Nanobody substitutions against an Intestinimonas helix-turn-helix protein

A helical leucine, flanked in sequence by an aspartate and a phenylalanine, marks the site studied here on a helix-turn-helix domain-containing protein from Intestinimonas. The binder is a 125-residue nanobody. All structures and effects below come from computation, and none has been measured experimentally.

Target sequence, possibly one domain of the protein: MSEGFLERLKRLRKARKLSQERLAEAIGISYSAYRRYESGERDMPLTVAVRLADLFQVSLDELAGRKG

Starting nanobody: QVQLVESGGGSVQAGGSLRLSCAASGNTSKIRLMGWFRQGPGKEREGVASILRIIDMPYYTDSVKGRFTISQDNAKNTIYLQMNSLKPEDTAMYFCAGTTKVIFSYFNPADYEYWGRGTQVTVSS

Structure prediction before any mutation:
């Protein structure tokens, strides 16, 4: 995922004062996996990105920075 | 192994308020999502509001957004639905539901494993 995507994701998480651990649990993945996705150490699968978009009630386009 | 019991239903006039409660008992620690569904006369059961428990994240259908508020009290294993500015269209049997599944469509009844018996809400004009 792009740096912009990960930056926007981090902002959404922090705006709700959520730890990486709780967010990982909420979307059904391990804390270790989520931490690596958010840091950019590991590429985030599309399925995980969709789960995050749905959880935060934003579109994938919005999270990716693709607006008309 | 999980029981959901709704309370707080009744009759009110349009513009009024009601607060529903749903107490969960039994093996509740695995329930990830709880919510409210409703079924009006001659209609299919539809979602109203749900809450993702571990992060206290609420979700609302468009028809109730801004009028209804879902909340939880984890110490009591209870969720609430505060219903304000009630309309005759809100008349329905309201059901509490819960699921242990990791789901991303928050209002599909097929994804919910546990259901209460429902509580009637009647809003007269």
């Amino acid at each position: 995922m792009s740096e912009g995507f990960l930056e926007r994701l981090k902002r959404l998480r922090k705006a709700r004062k959520l730890s990486q651990e709780r967010l990982a649990e909420a979307i059904g993945i391990s804390y270790s996996a989520y931490r690596r996705y958010e840091s950019g150490e590991r590429d985030m699968p599309l399925t995980v990105a969709v789960r995050l978009a749905d959880l935060f009630q934003v579109s994938l386009d919005e999270l990716a920075g693709r607006k008309g | 192994q999980v029981q959901l019991v709704e309370s707080g239903g009744g009759s009110v006039q349009a513009g009024g308020s009601l607060r529903l409660s749903c107490a969960a008992s039994g093996n509740t620690s695995k329930i990830r999502l709880m919510g409210w569904f409703r079924q009006g006369p001659g209609k299919e059961r539809e979602g109203v509001a749900s809450i993702l428990r571990i992060i206290d994240m609420p979700y609302y259908t468009d028809s109730v957004k801004g009028r209804f508020t879902i909340s939880q009290d984890n110490a009591k294993n209870t969720i609430y639905l505060q219903m304000n500015s009630l309309k005759p269209e809100d008349t329905a049997m309201y059901f509490c539901a819960g699921t242990t599944k990791v789901i991303f469509s928050y209002f599909n009844p097929a994804d919910y494993e546990y259901w209460g018996r429902g509580t009637q809400v009647t809003v007269s004009s």

Numbering is sequential along each chain and follows no antibody scheme. In the starting model, the binder's CDR2 lies against the target's Leu55 and nearby residues, including Arg16, Arg22 and Ala26. Arg32 of CDR1 hydrogen bonds to the target backbone, while CDR3 covers target Ile27, Gly28, Arg51 and Asp54. Every substitution is in the binder, and each candidate is built on and compared with the current lead, initially the starting nanobody.

1. The complex formed with the binder bearing R32S, D56N and Y106R is likely looser than with the current lead. In CDR1, Arg32 hydrogen bonds to the backbone of target Glu25 and Ala26, whereas the short serine makes no stable contact. Asn56 in CDR2 gains a backbone hydrogen bond to target Arg16, and Arg106 in CDR3 only grazes target Leu55. Losing the reach of Arg32 is a plausible cause, although it is not tested alone.

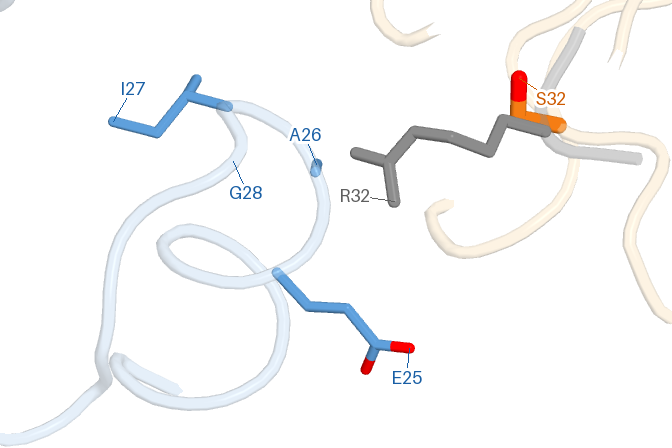
R32S beside target Glu25, Ala26, Ile27 and Gly28, with the old side chain in gray, the new one in orange and target residues in blue. Throughout, dashed lines are the polar contacts of just the one model drawn; the text counts only contacts that most of the models share.

2. For L52I with V102N, predicted binding is about unchanged from the current lead. Ile52 in CDR2 rests on target Leu55 as its isomer leucine does. In CDR3, Val102 sits against target Gly28, while the polar asparagine only brushes Ala26, Ile27 and Gly28 at no evident net cost. Neither substitution is kept.

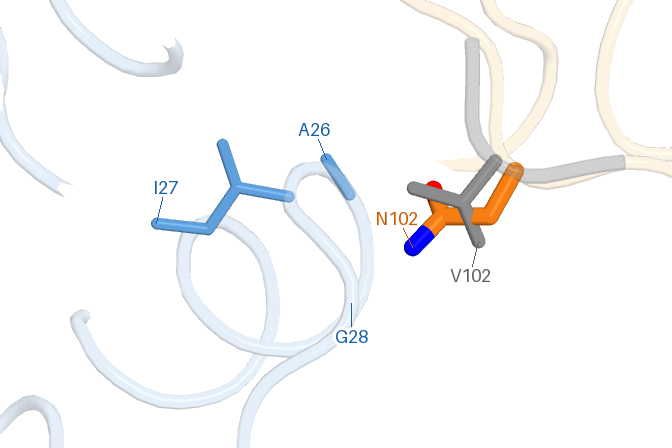
V102N with target Ala26, Ile27 and Gly28.

3. Computed for L52M with I54E: weaker binding to the target. The candidate cannot be placed reliably, so its contacts are unknown. In the current lead, these CDR2 positions cover target Leu55, Glu25 and Ala26. A glutamate beside target Glu25 could suffer charge repulsion, but the more flexible methionine may also contribute.

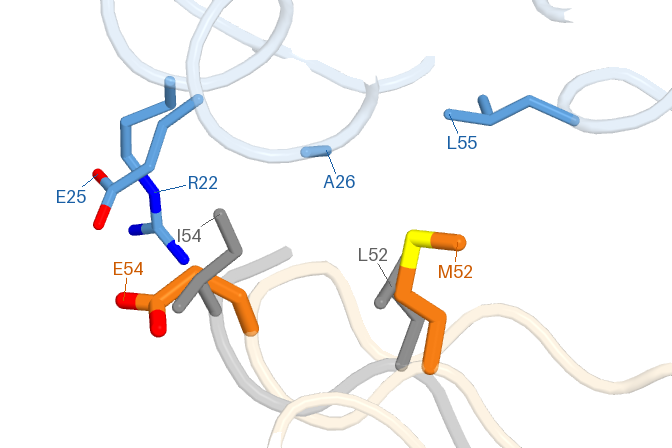
I54E and L52M with target Arg22, Glu25, Ala26 and Leu55.

4. In this model, L52I with D111K appears to leave the binder better at binding the target. Ile52 keeps the contact with target Leu55, and CDR3 position 111 has no stable contact with either charge. Elsewhere, binder Met57 gains packing on target Leu55, as does binder Val102 on target Ile27. Hydrogen bonds from binder Arg32 to target Ala26 and from binder Pro58 to target Gln57 are lost. The added nonpolar packing may outweigh these losses, but neither substitution can be credited individually. This candidate becomes the current lead.

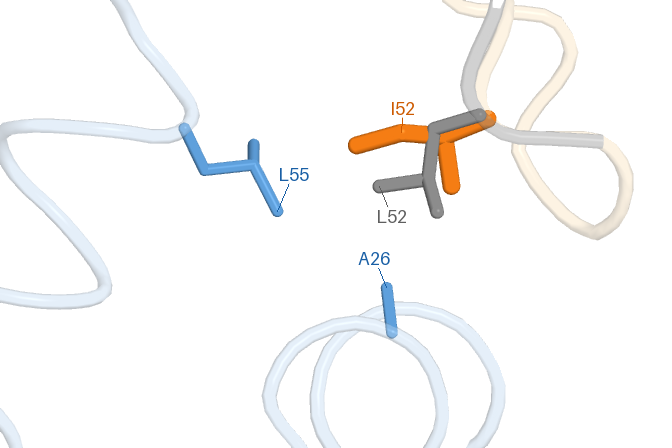
L52I with target Ala26 and Leu55.

5. With I54M and Y106L, the complex is likely looser than with the current lead. Met54 retains a backbone hydrogen bond to target Arg22 and contact with Glu25 and Ala26, but lacks the isoleucine's packing against Arg22. Leu106 cannot reproduce the tyrosine's hydrogen bond to the backbone of target Asp54 and only skims Gln57. Binder Met57 also leaves target Phe56. Any of these losses could matter.

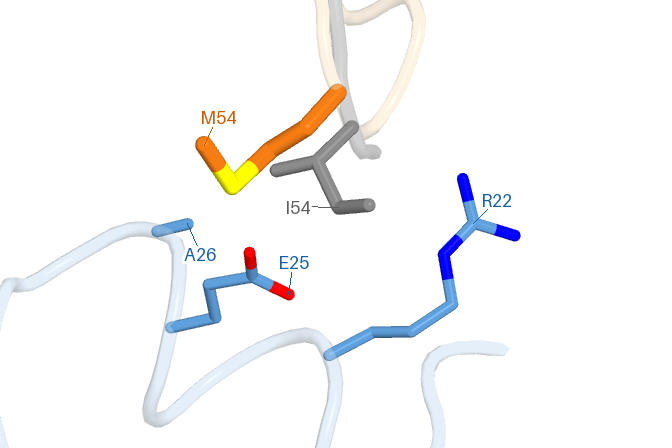
I54M with target Arg22, Glu25 and Ala26.

6. For R32Q, Y59I and F104E together, the prediction is greatly weakened binding. No dependable pose emerges, so only the current lead's contacts can guide interpretation. There, Arg32 hydrogen bonds to the backbone of target Glu25. Tyr59 in CDR2 bonds to the backbone of target Leu55 and lies against Leu55 and Gln57. Phe104 in CDR3 spans target Ile27, Arg51, Asp54 and Leu55. Removing both rings and putting a carboxylate near target Asp54 probably undermines the interface, though the separate costs are unresolved.

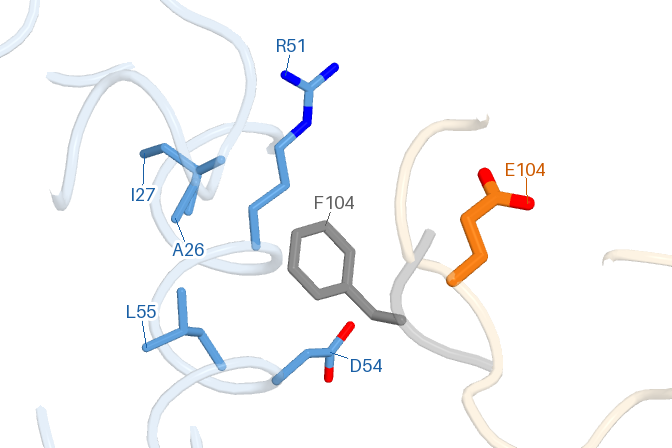
F104E, overlaid on the current lead's pose, with target Ala26, Ile27, Arg51, Asp54 and Leu55.

7. Computed for V102L with Y106F: tighter binding to the target. Leu102 covers target Ile27 and Gly28 as valine does, and its extra carbon may fill the space over the glycine more fully. Phe106 gives up the hydrogen bond to target Asp54 and makes only glancing contact with Asp54, Leu55 and Gln57. That bond thus seems dispensable, but the contacts do not establish the source of the gain. Both substitutions enter the current lead.

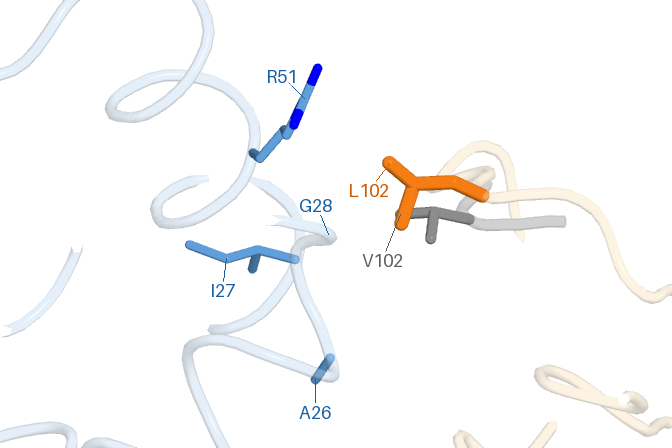
V102L with target Ala26, Ile27, Gly28 and Arg51.

8. In this model, K101R with L102P appears to leave the binder far worse at binding the target. Neither lysine nor arginine at CDR3 position 101 engages the target steadily. Proline trades the leucine's packing on target Ile27 and Gly28 for marginal contacts, and binder Phe104 loses target Asp54. Because a lightly touching asparagine is tolerated in candidate 2, proline's backbone restriction may be distorting the loop in addition to reducing contact.

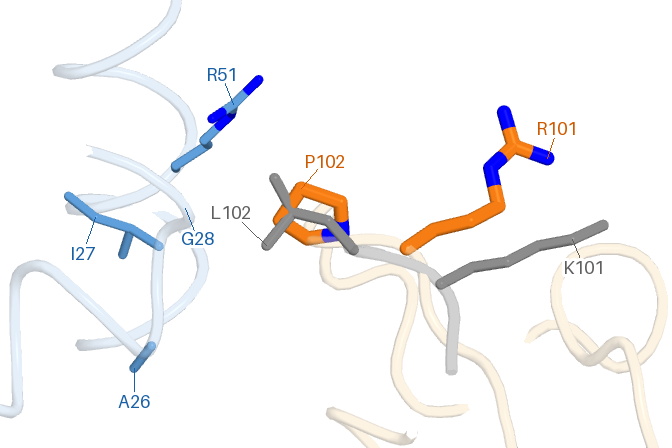
L102P and K101R with target Ala26, Ile27, Gly28 and Arg51.

9. The complex formed with the binder bearing T28V, L33N and M34L is likely no different in strength from that of the current lead. These CDR1 positions have no stable target contact before or after substitution, which may explain the tolerance. Binder Phe104 loses its packing on target Leu55 without apparent penalty. The candidate is not retained.

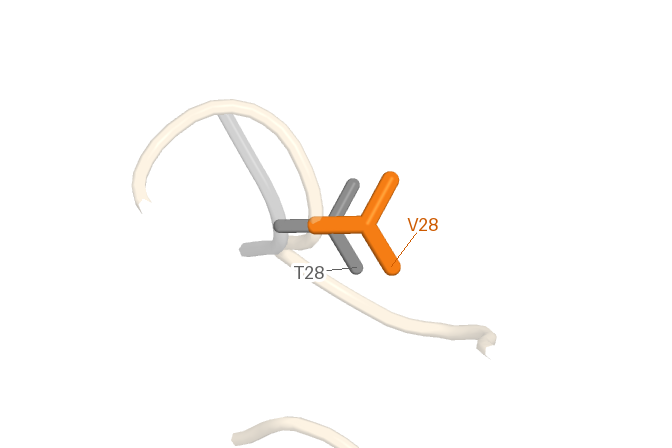
T28V, with no target residue near enough to be drawn.

10. For F107L with A110G, predicted binding is essentially that of the current lead. Both CDR3 side chains become smaller, and neither position holds a contact with the target in either form. Binder Phe106 takes over from Phe104 in packing against target Leu55, apparently an even exchange. The lead stands.

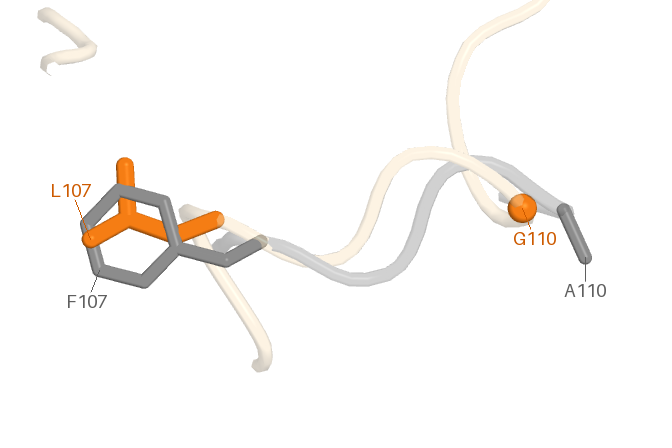
F107L and A110G, with no target residue in drawing range.

11. Computed for T28V with N108A: about unaltered binding to the target. Each substitution replaces a polar side chain with a nonpolar one, in CDR1 and CDR3 respectively. Neither position makes a lasting target contact, so the added hydrophobicity presumably has nothing to act on. Both are set aside.

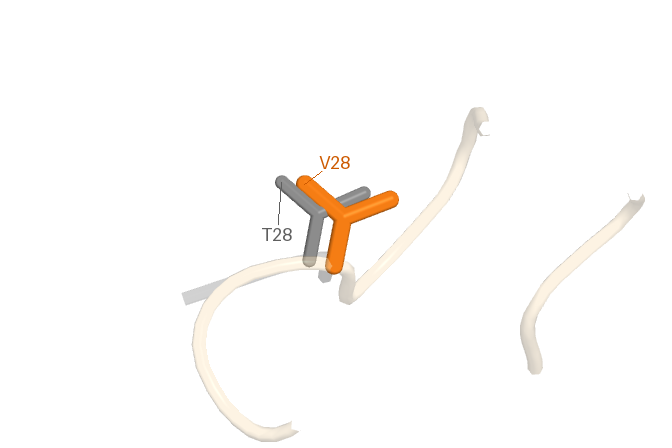
T28V, shown without target residues because none is close enough.

12. In this model, R32K with F106L appears to leave the binder much worse at binding the target. Lysine preserves the charge but loses the arginine's hydrogen bond to the backbone of target Glu25. Leu106 only grazes target Gln57, whereas the ring also brushes Asp54 and Leu55. Binder Leu102 additionally loses target Gly28. With candidates 1 and 6, this suggests that the length and hydrogen-bonding geometry of arginine matter beyond its charge, although position 32 never changes alone.

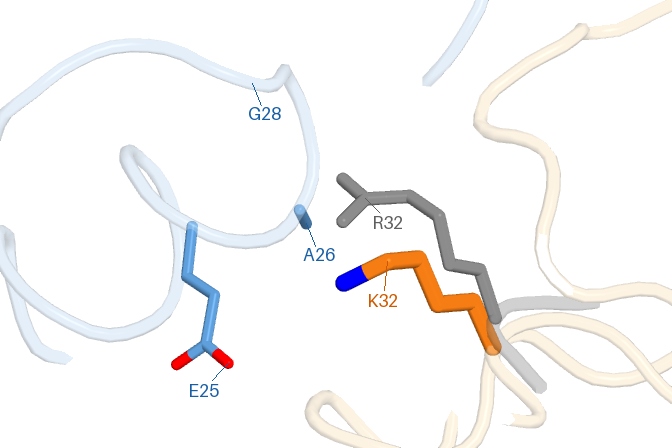
R32K with target Glu25, Ala26 and Gly28.

13. With Y59W, L102A and F106P, the complex is likely far looser than with the current lead. The model finds no trustworthy arrangement, leaving the explanation tentative. Tryptophan is bulkier than Tyr59 and lacks its hydroxyl, the probable donor to the backbone of target Leu55. Alanine offers less surface to target Ile27 and Gly28, and proline both removes a ring and constrains CDR3.

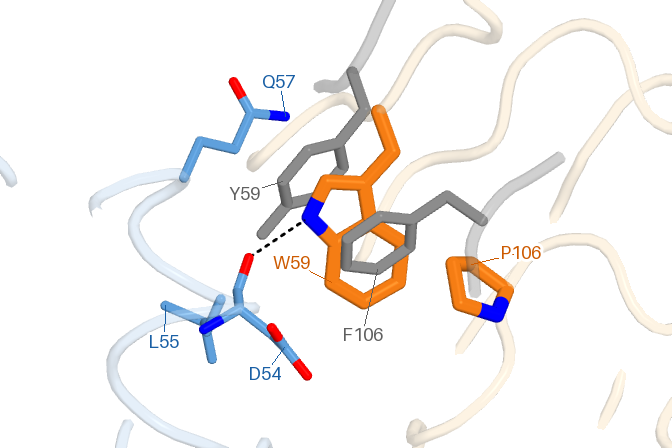
Y59W and F106P with target Asp54, Leu55 and Gln57.

14. For F107L with N108A, the prediction is binding on a par with the current lead. Neither CDR3 position contacts the target consistently, before or after. As in candidate 10, which shares F107L, binder Phe106 replaces Phe104 against target Leu55, suggesting that position 107 influences how its neighbours sit. The pair is not carried forward.

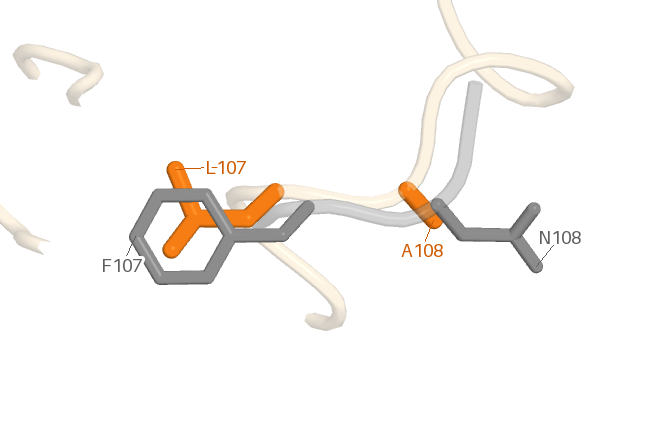
F107L and N108A, with no target residue close enough to appear.

15. Computed for K30S with M34L: little or no change in binding to the target. One CDR1 substitution removes a positive charge and the other exchanges nonpolar side chains. Neither position has a stable target contact in either version, consistent with the neutral prediction. The current lead is unchanged.

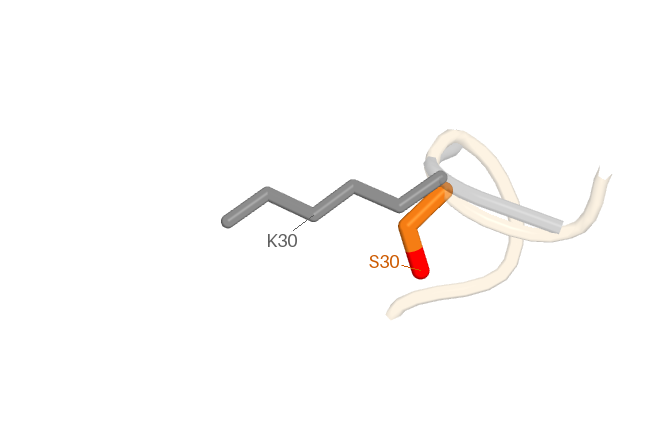
K30S, with no target residue near enough to be shown.

16. In this model, L33N, F107L and K111E together appear to leave the binder better at binding the target. None of these positions, in CDR1 and CDR3, engages the target steadily. Binder Phe106 again replaces Phe104 on target Leu55, but that shift also occurs in neutral candidates, so the contacts do not explain the gain. K111E is the only new substitution, yet it is not isolated and undoes the charge reversal of candidate 4, which precludes a simple charge rule. All three enter the current lead.

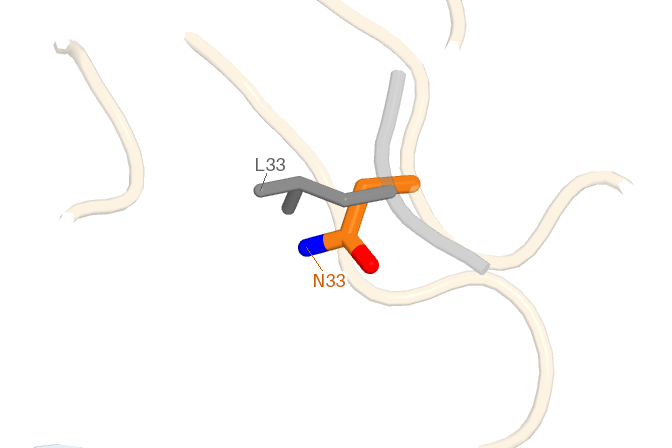
L33N, with no target residue within drawing distance.

17. The complex formed with the binder bearing M57I and F106Y is likely much looser than with the current lead. In CDR2, isoleucine keeps the methionine's contacts with target Arg16 and Leu55 but loses Phe56. Tyr106 still rests on target Leu55. Binder Pro58 regains its backbone hydrogen bond to target Gln57, while binder Phe104 loses target Asp54. Since earlier leads accommodate Tyr106, the shorter, branched residue at position 57 is the likelier cause, though this remains an inference.

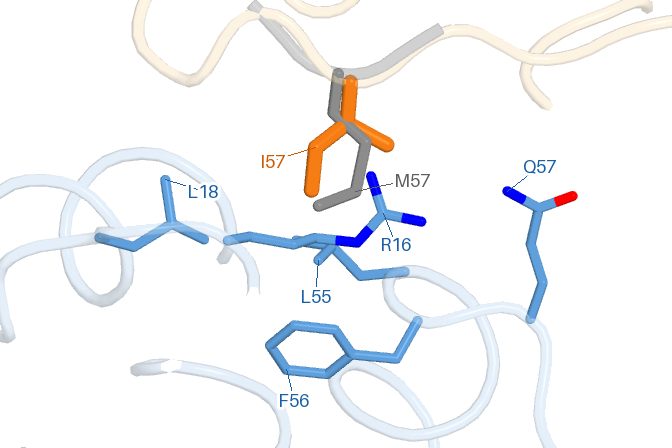
M57I with target Arg16, Leu18, Leu55, Phe56 and Gln57.

The best design overall is candidate 16, which carries L33N, L52I, V102L, Y106F, F107L and D111E relative to the start. It is predicted to bind far better than the starting nanobody, and its interface is modelled with confidence.

Final nanobody: QVQLVESGGGSVQAGGSLRLSCAASGNTSKIRNMGWFRQGPGKEREGVASIIRIIDMPYYTDSVKGRFTISQDNAKNTIYLQMNSLKPEDTAMYFCAGTTKLIFSFLNPAEYEYWGRGTQVTVSS

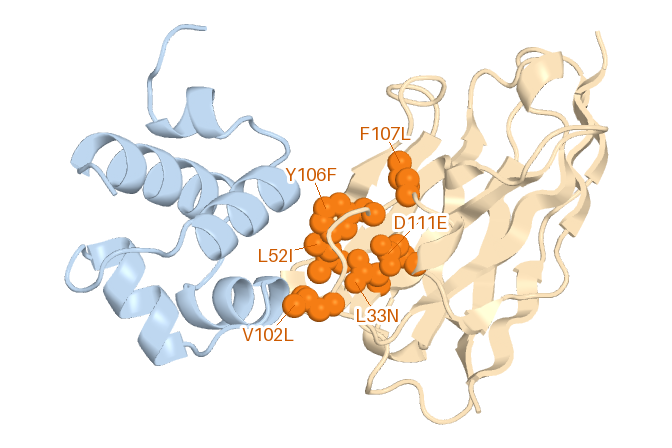
The whole final complex, with the target in pale blue, the binder in pale orange and side chains that differ from the start as orange spheres.

The predictions favor a largely nonpolar surface gathered around target Leu55, supplied by binder Ile52, Ile55, Met57, Tyr59 and Phe106. In CDR2, they favor a branched aliphatic residue at position 54 against target Arg22, Glu25 and Ala26, and a long, flexible methionine at 57 that reaches target Phe56. Binder Ile55, which also covers target Leu18, Arg22 and Ala26, is never varied. In CDR3, the preferred arrangement has leucine at 102 over target Ile27 and Gly28, phenylalanine at 104 across target Ile27, Arg51 and Asp54, and an aromatic ring at 106. The hydrogen bonds worth preserving join binder Arg32 and Tyr59 to the backbone of target Glu25 and Leu55, respectively.

The predictions disfavor candidates that replace Arg32 or Tyr59, put glutamate at binder positions 54 or 104 near the target's acidic residues, introduce proline at 102 or 106, or exchange Met57 for isoleucine. Binder positions 28, 30, 33, 34, 107, 108 and 110 appear tolerant of the changes tried. Because all substitutions are made in combination, each single-position preference remains provisional.